Engineer: The target is TsaE, a tRNA threonylcarbamoyladenosine biosynthesis protein from Borreliella burgdorferi: MILEFKSEKKMINFSKSFFYPLPIGKIFVLSGDMGSGKTSFLKGLALNLGISYFTSPTYNIVNVYDFINFKFYHIDLYRVSSLEEFELVGGLEILMDLDSIIAIEWPQIALSIVPKDRLFSLTFKIVGSGRVVELNG

The starting design is a 69-residue minibinder: MEKSGEELLKEAQEIQKKSEDLKITFSEDFSEKFKKLESLEEIEEFLIRELGGLITHYLYDFFFEIAKQ

Where does it sit?

Analyst: Every structure and outcome here is computed, not measured. A short binder strand pairs with the target strand at Ile2 and Glu4. Beside it, binder side chains cover a hydrophobic patch of target Met1, Leu3, Phe5, Phe14, Phe18, Phe28 and Phe120. Each variant builds on the best design so far, the template.

Engineer: Take binder threonine 25 to isoleucine, glutamate 45 to aspartate and isoleucine 55 to phenylalanine.

Analyst: Thr25 pairs with the backbone of target Ile2, Glu45 has no steady contact, and Ile55 touches target Met1, Leu3, Phe14 and Phe18. The variant ranks about the same, so the template stays. Ile25 adds packing against target Ile2 and Glu4, and Phe55 reaches target Leu135, without net benefit.

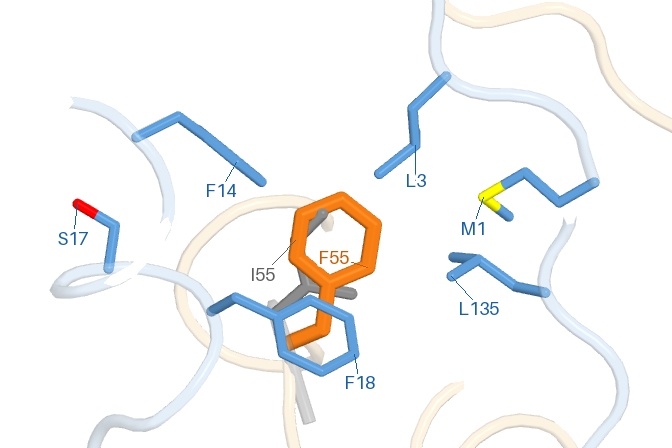
Isoleucine 55 to phenylalanine near target Phe14, Phe18 and Leu135, with the old side chain gray, the new orange and target residues blue. Throughout, dashed lines are the polar contacts of just the one model drawn; a bond that most other predictions lack is treated as absent in the text.

Engineer: What about isoleucine 55 to valine?

Analyst: Ile55 spans the patch from target Met1 to Phe18. Predicted affinity is slightly lower, and the change is dropped. Valine retains only target Phe18, probably because it is too short to reach across.

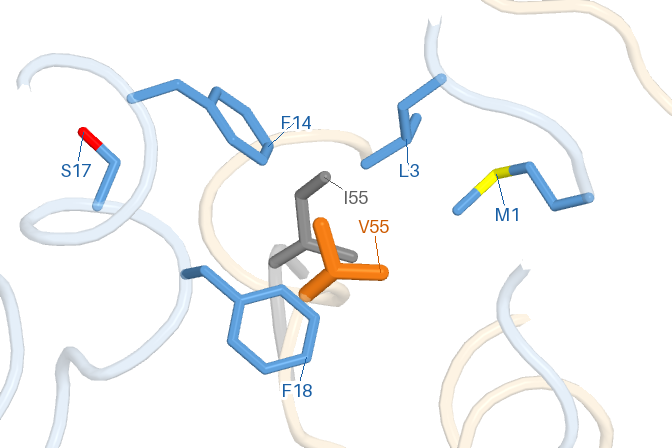
Isoleucine 55 to valine near target Met1, Leu3, Phe14 and Phe18.

Engineer: And leucine 22 to valine, glycine 52 to serine and leucine 54 to isoleucine?

Analyst: Leu22 rests on target Leu3, Phe5 and Phe14, Gly52 grazes target Lys26, and Leu54 meets target Phe18, Phe28 and Phe120. This ranks better and becomes the template. Val22 and Ile54 keep those partners, while the Ser52 backbone hydrogen-bonds to Lys26. That bond may help, as may stiffer loops, but the contributions cannot be separated here.

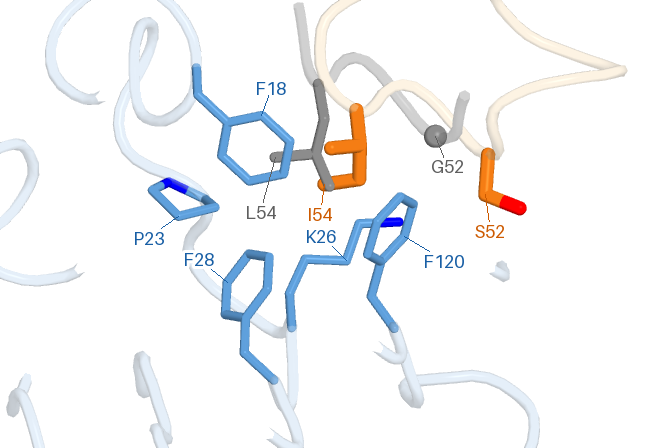
Leucine 54 to isoleucine and glycine 52 to serine near target Phe18, Lys26, Phe28 and Phe120.

Engineer: How does isoleucine 55 to leucine fare?

Analyst: Ile55 now touches target Met1, Phe14 and Phe18. Leucine is predicted to bind better and is kept. It touches only Phe14 and Phe18, so the contacts don't explain the gain; its different branching may fit more comfortably.

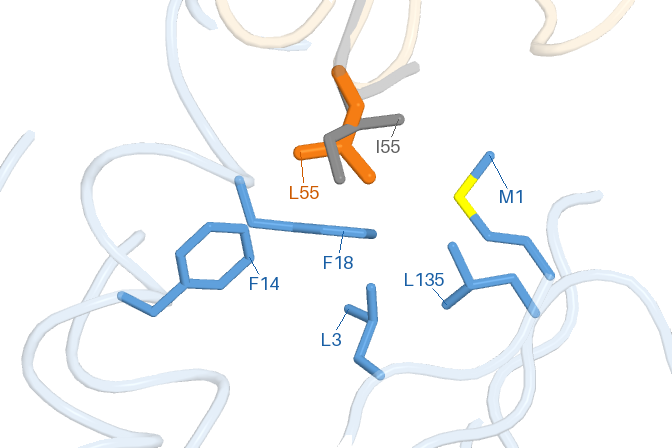
Isoleucine 55 to leucine near target Met1, Phe14 and Phe18.

Engineer: Then leucine 55 to phenylalanine?

Analyst: Leu55 lies against target Phe14 and Phe18. Predicted affinity is higher, and Phe55 enters the template. It also reaches target Met1 and Leu3, while binder His57 meets target Tyr20. A broad ring plausibly fills this aromatic patch better. Its earlier neutral showing comes with different neighbors and companion changes, so context may matter.

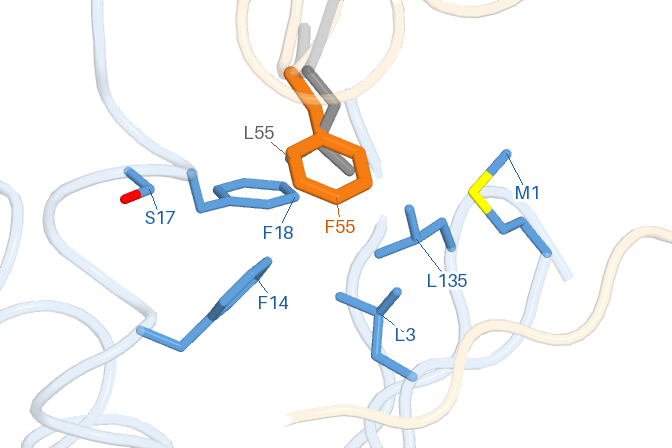
Leucine 55 to phenylalanine near target Met1, Leu3, Phe14 and Phe18.

Engineer: What of serine 52 to glutamate, phenylalanine 55 to leucine and tyrosine 58 to lysine?

Analyst: Ser52 bonds to target Lys26, Phe55 covers the central patch, and Tyr58 leans on target Phe14. The variant ranks far worse and is discarded. It has no reliable placement on the target, so its contacts are unknown. Removing two rings while adding charges beside a hydrophobic surface is a possible cause.

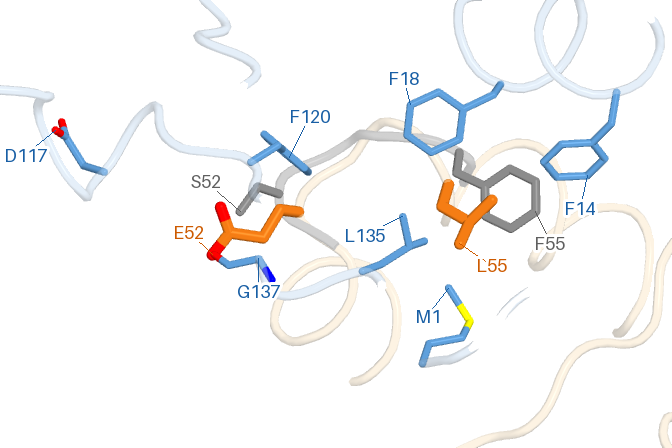
Phenylalanine 55 to leucine and serine 52 to glutamate, with target Phe14, Phe18 and Phe120.

Engineer: Glutamine 16 to leucine?

Analyst: Gln16, in the binder's first helix, has no steady target contact. The change is predicted to be slightly helpful and is kept. Leu16 has none either. Binder Lys23 gains a salt bridge to target Glu4, but any link is indirect.

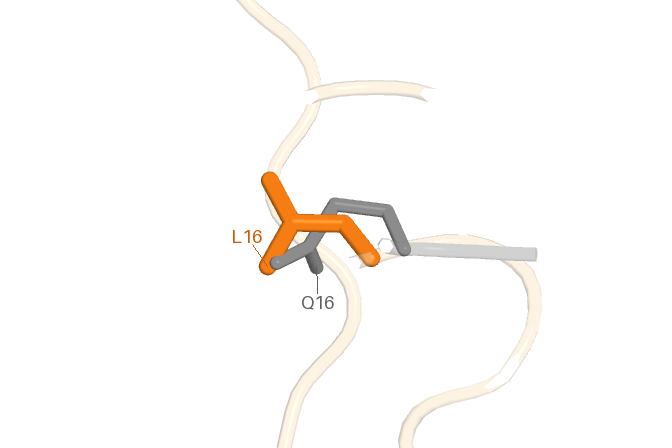
Glutamine 16 to leucine, with no target residue close enough to draw.

Engineer: Consider glutamate 20 to glutamine, isoleucine 54 to valine and phenylalanine 55 to alanine.

Analyst: Glu20 makes a salt bridge with target Lys6 and a backbone hydrogen bond to target Lys10. Ile54 touches target Phe18, Lys26, Phe28 and Phe120, beside Phe55 on the central patch. Predicted affinity is far lower, so the template stands. Gln20 trades the salt bridge for a hydrogen bond, Val54 loses Lys26, and Ala55 contacts only Phe18. Lost hydrophobic coverage probably contributes, though no change is isolated.

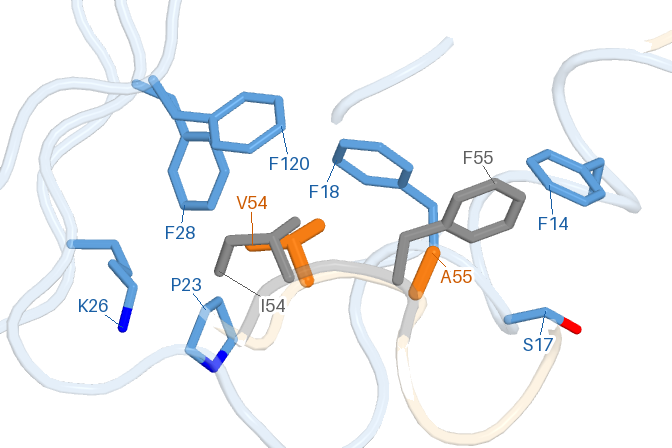
Isoleucine 54 to valine and phenylalanine 55 to alanine near target Phe14, Phe18, Lys26 and Phe28.

Engineer: And glutamate 6 to lysine, phenylalanine 55 to isoleucine and phenylalanine 62 to methionine?

Analyst: Of these binder residues, only Phe55 steadily touches the target, at the central patch. The variant is predicted to bind worse and is dropped. Ile55 keeps target Phe14 and Phe18, adding a backbone bond to the latter, but misses Met1 and Leu3. Binder Lys23 also loses its salt bridge. Either loss could matter.

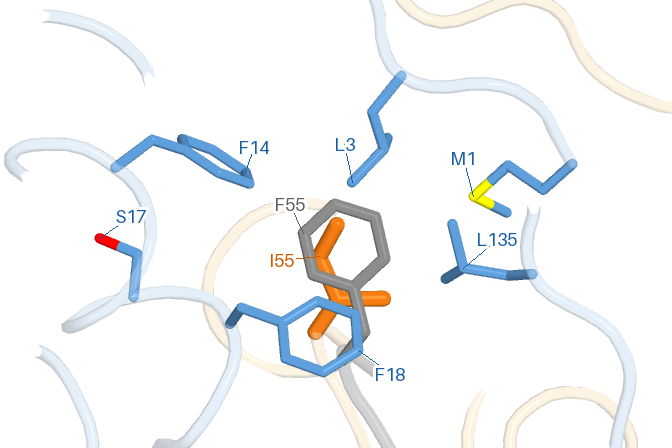
Phenylalanine 55 to isoleucine near target Met1, Leu3, Phe14 and Phe18.

Engineer: What does tyrosine 58 to phenylalanine do?

Analyst: Tyr58, in the binder's fourth helix, rests against target Phe14. The change is predicted to be harmless but is not adopted. Phe58 touches target Phe14 and Ser17, suggesting that the hydroxyl is dispensable.

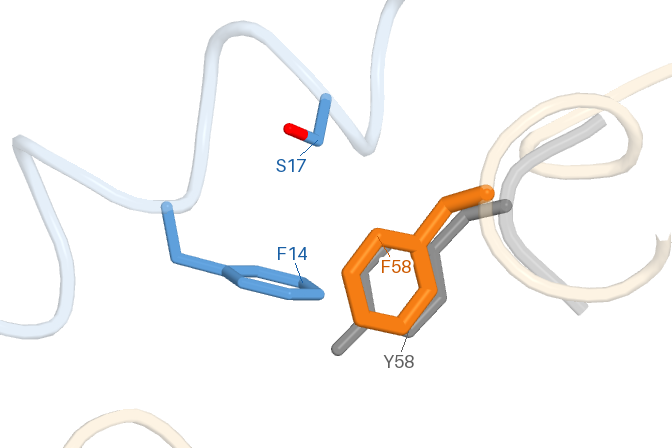
Tyrosine 58 to phenylalanine near target Phe14 and Ser17.

Engineer: How about leucine 8 to isoleucine, aspartate 21 to glutamate and serine 31 to lysine?

Analyst: Asp21 forms a salt bridge with target Lys10; the others lack steady contacts. This ranks better, and all three carry forward. Glu21 only brushes target Phe5 and Lys10, while Ile8 and Lys31 stay off the interface. The contacts leave the gain unexplained.

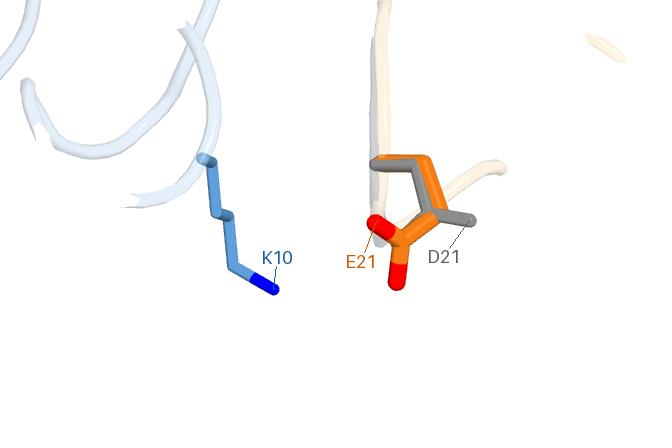
Aspartate 21 to glutamate near target Lys10.

Engineer: Threonine 25 to isoleucine on its own?

Analyst: Thr25 pairs with target Ile2 through its backbone. Predicted affinity is essentially unchanged, and threonine stays. Ile25 keeps that bond and lies against target Ile2 and Glu4, so the backbone seems to matter more than extra packing.

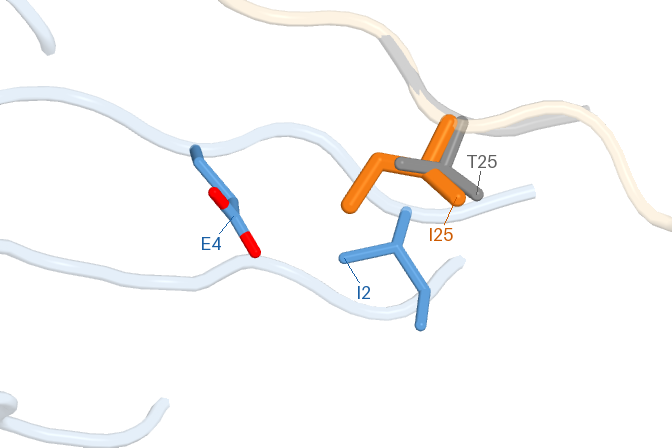
Threonine 25 to isoleucine near target Ile2 and Glu4.

Engineer: Glutamate 41 to aspartate?

Analyst: Glu41, in the binder's third helix, has no lasting target contact. The variant ranks level with the template, which stays. Asp41 keeps the charge and also finds no partner, which probably explains the tie.

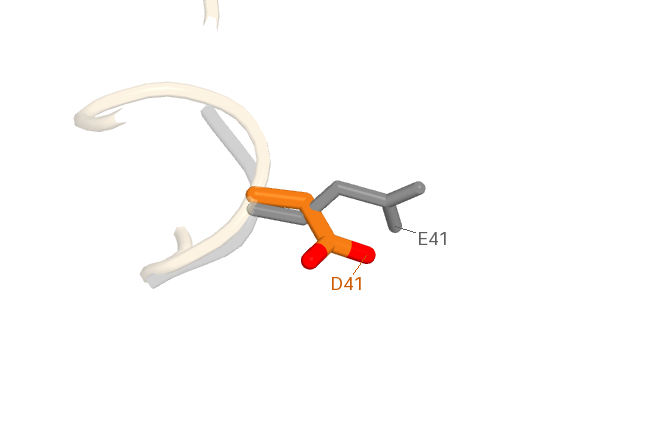
Glutamate 41 to aspartate, with no target residue close enough to draw.

Engineer: Take glutamate 45 to aspartate, phenylalanine 55 to valine and histidine 57 to asparagine.

Analyst: Glu45 is off the interface, Phe55 covers the central patch, and His57 touches target Tyr20. This is predicted to bind far worse and is rejected. Val55 reaches only target Phe18, Asn57 shifts to target Pro21, and binder Phe30 loses target Met1. Shrinking position 55 is again a likely contributor, though the other changes may share the cost.

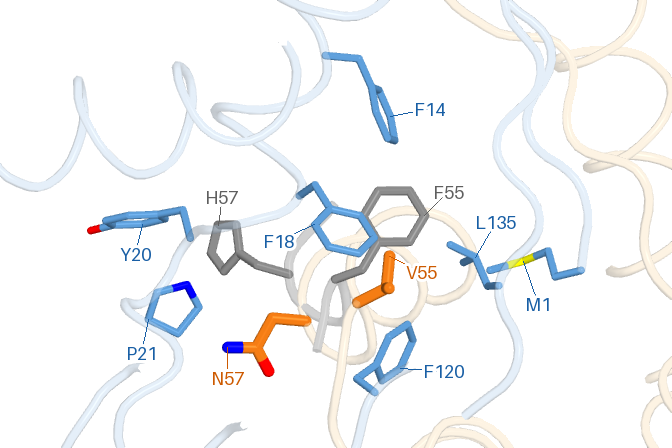
Phenylalanine 55 to valine and histidine 57 to asparagine near target Phe18, Tyr20 and Pro21.

Engineer: What about lysine 23 to threonine, threonine 25 to valine and histidine 57 to isoleucine?

Analyst: Lys23 and Thr25 pair with target Glu4 and Ile2, and His57 meets target Tyr20. The ranking hardly moves, so none is kept. The strand bonds survive, as expected of backbone interactions, and Ile57 touches target Tyr20 and Pro21. These positions appear tolerant.

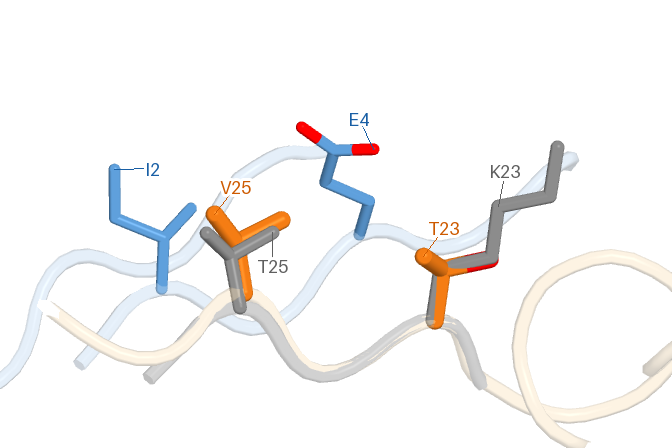
Lysine 23 to threonine and threonine 25 to valine near target Ile2 and Glu4.

Engineer: Phenylalanine 64 to lysine?

Analyst: Phe64, in the binder's fourth helix, has no steady target partner. Predicted affinity is slightly higher, and Lys64 joins the template. It has no partner either; lysine may simply suit the binder's surface better.

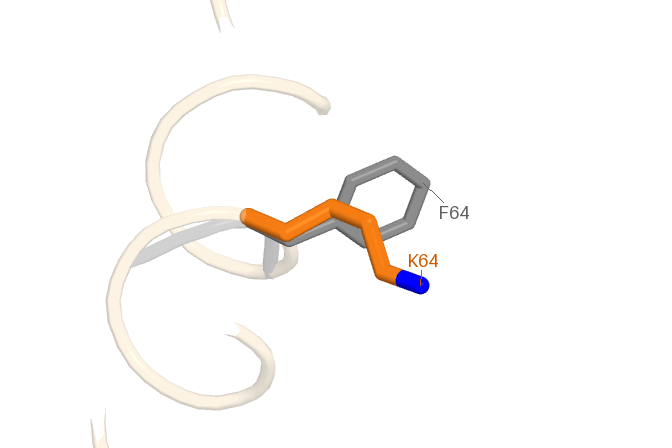
Phenylalanine 64 to lysine, with no target residue close enough to draw.

Engineer: And tyrosine 58 to histidine?

Analyst: Tyr58 lies against target Phe14 and Ser17. The change is predicted to be harmful, so tyrosine stays. His58 hydrogen-bonds to the Ser17 backbone but leaves Phe14, and binder Phe55 loses target Met1 and Leu3. Since phenylalanine is tolerated at 58, a larger, less polar ring than histidine's seems to be what counts.

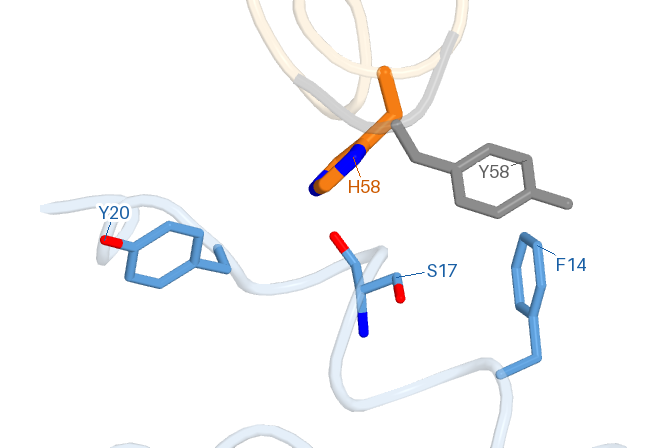
Tyrosine 58 to histidine near target Phe14, Ser17 and Tyr20.

Engineer: How does valine 22 to leucine fare?

Analyst: Val22 sits against target Leu3, Phe5 and Phe14. Leucine ranks worse, and valine remains. Leu22 has the same partners, but binder His57 loses target Tyr20 and binder Tyr58 loses target Ser17, despite gains elsewhere. The extra bulk may shift how the binder sits.

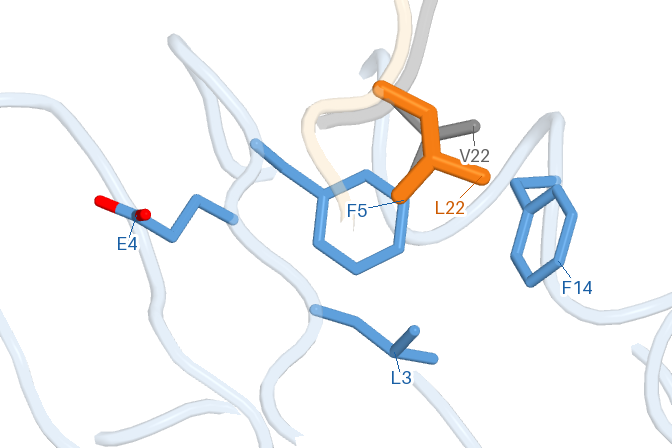
Valine 22 to leucine near target Leu3, Phe5 and Phe14.

Engineer: Which design is best overall?

Analyst: The template carrying Lys64 ranks far better than the start, with a confidently predicted interface: MEKSGEEILKEAQEILKKSEEVKITFSEDFKEKFKKLESLEEIEEFLIRELSGIFTHYLYDFFKEIAKQ

It also differs from the start at Ile8, Leu16, Glu21, Val22, Lys31, Ser52, Ile54 and Phe55.

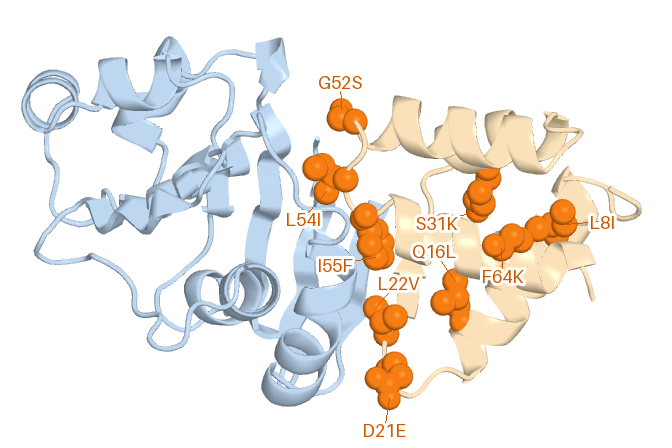
The final complex, with the target pale blue, the binder pale orange and side chains that differ from the start as orange spheres.

Engineer: So what does this target want from a binder?

Analyst: The predictions favor a paired strand beside well-fitted hydrophobic packing. Binder positions 23 and 25 supply backbone bonds to target Glu4 and Ile2 and tolerate other side chains. Binder Ile24, Phe26, Phe30, Leu51 and Leu59 gather around target Met1, though no variant tests them.

On the patch, the predictions favor phenylalanine at binder position 55, spanning target Met1, Leu3, Phe14 and Phe18, with compact valine at 22 and tyrosine or phenylalanine at 58. The best design also places Ile54 against target Phe18, Phe28 and Phe120, with Ser52 bonding to target Lys26 and Glu20 to target Lys6, although their separate worth is unknown.

The predictions disfavor small side chains at binder position 55, leucine at 22 and histidine at 58. Added contacts alone do not reliably raise predicted affinity; how the side chains fit the aromatic patch appears to matter more.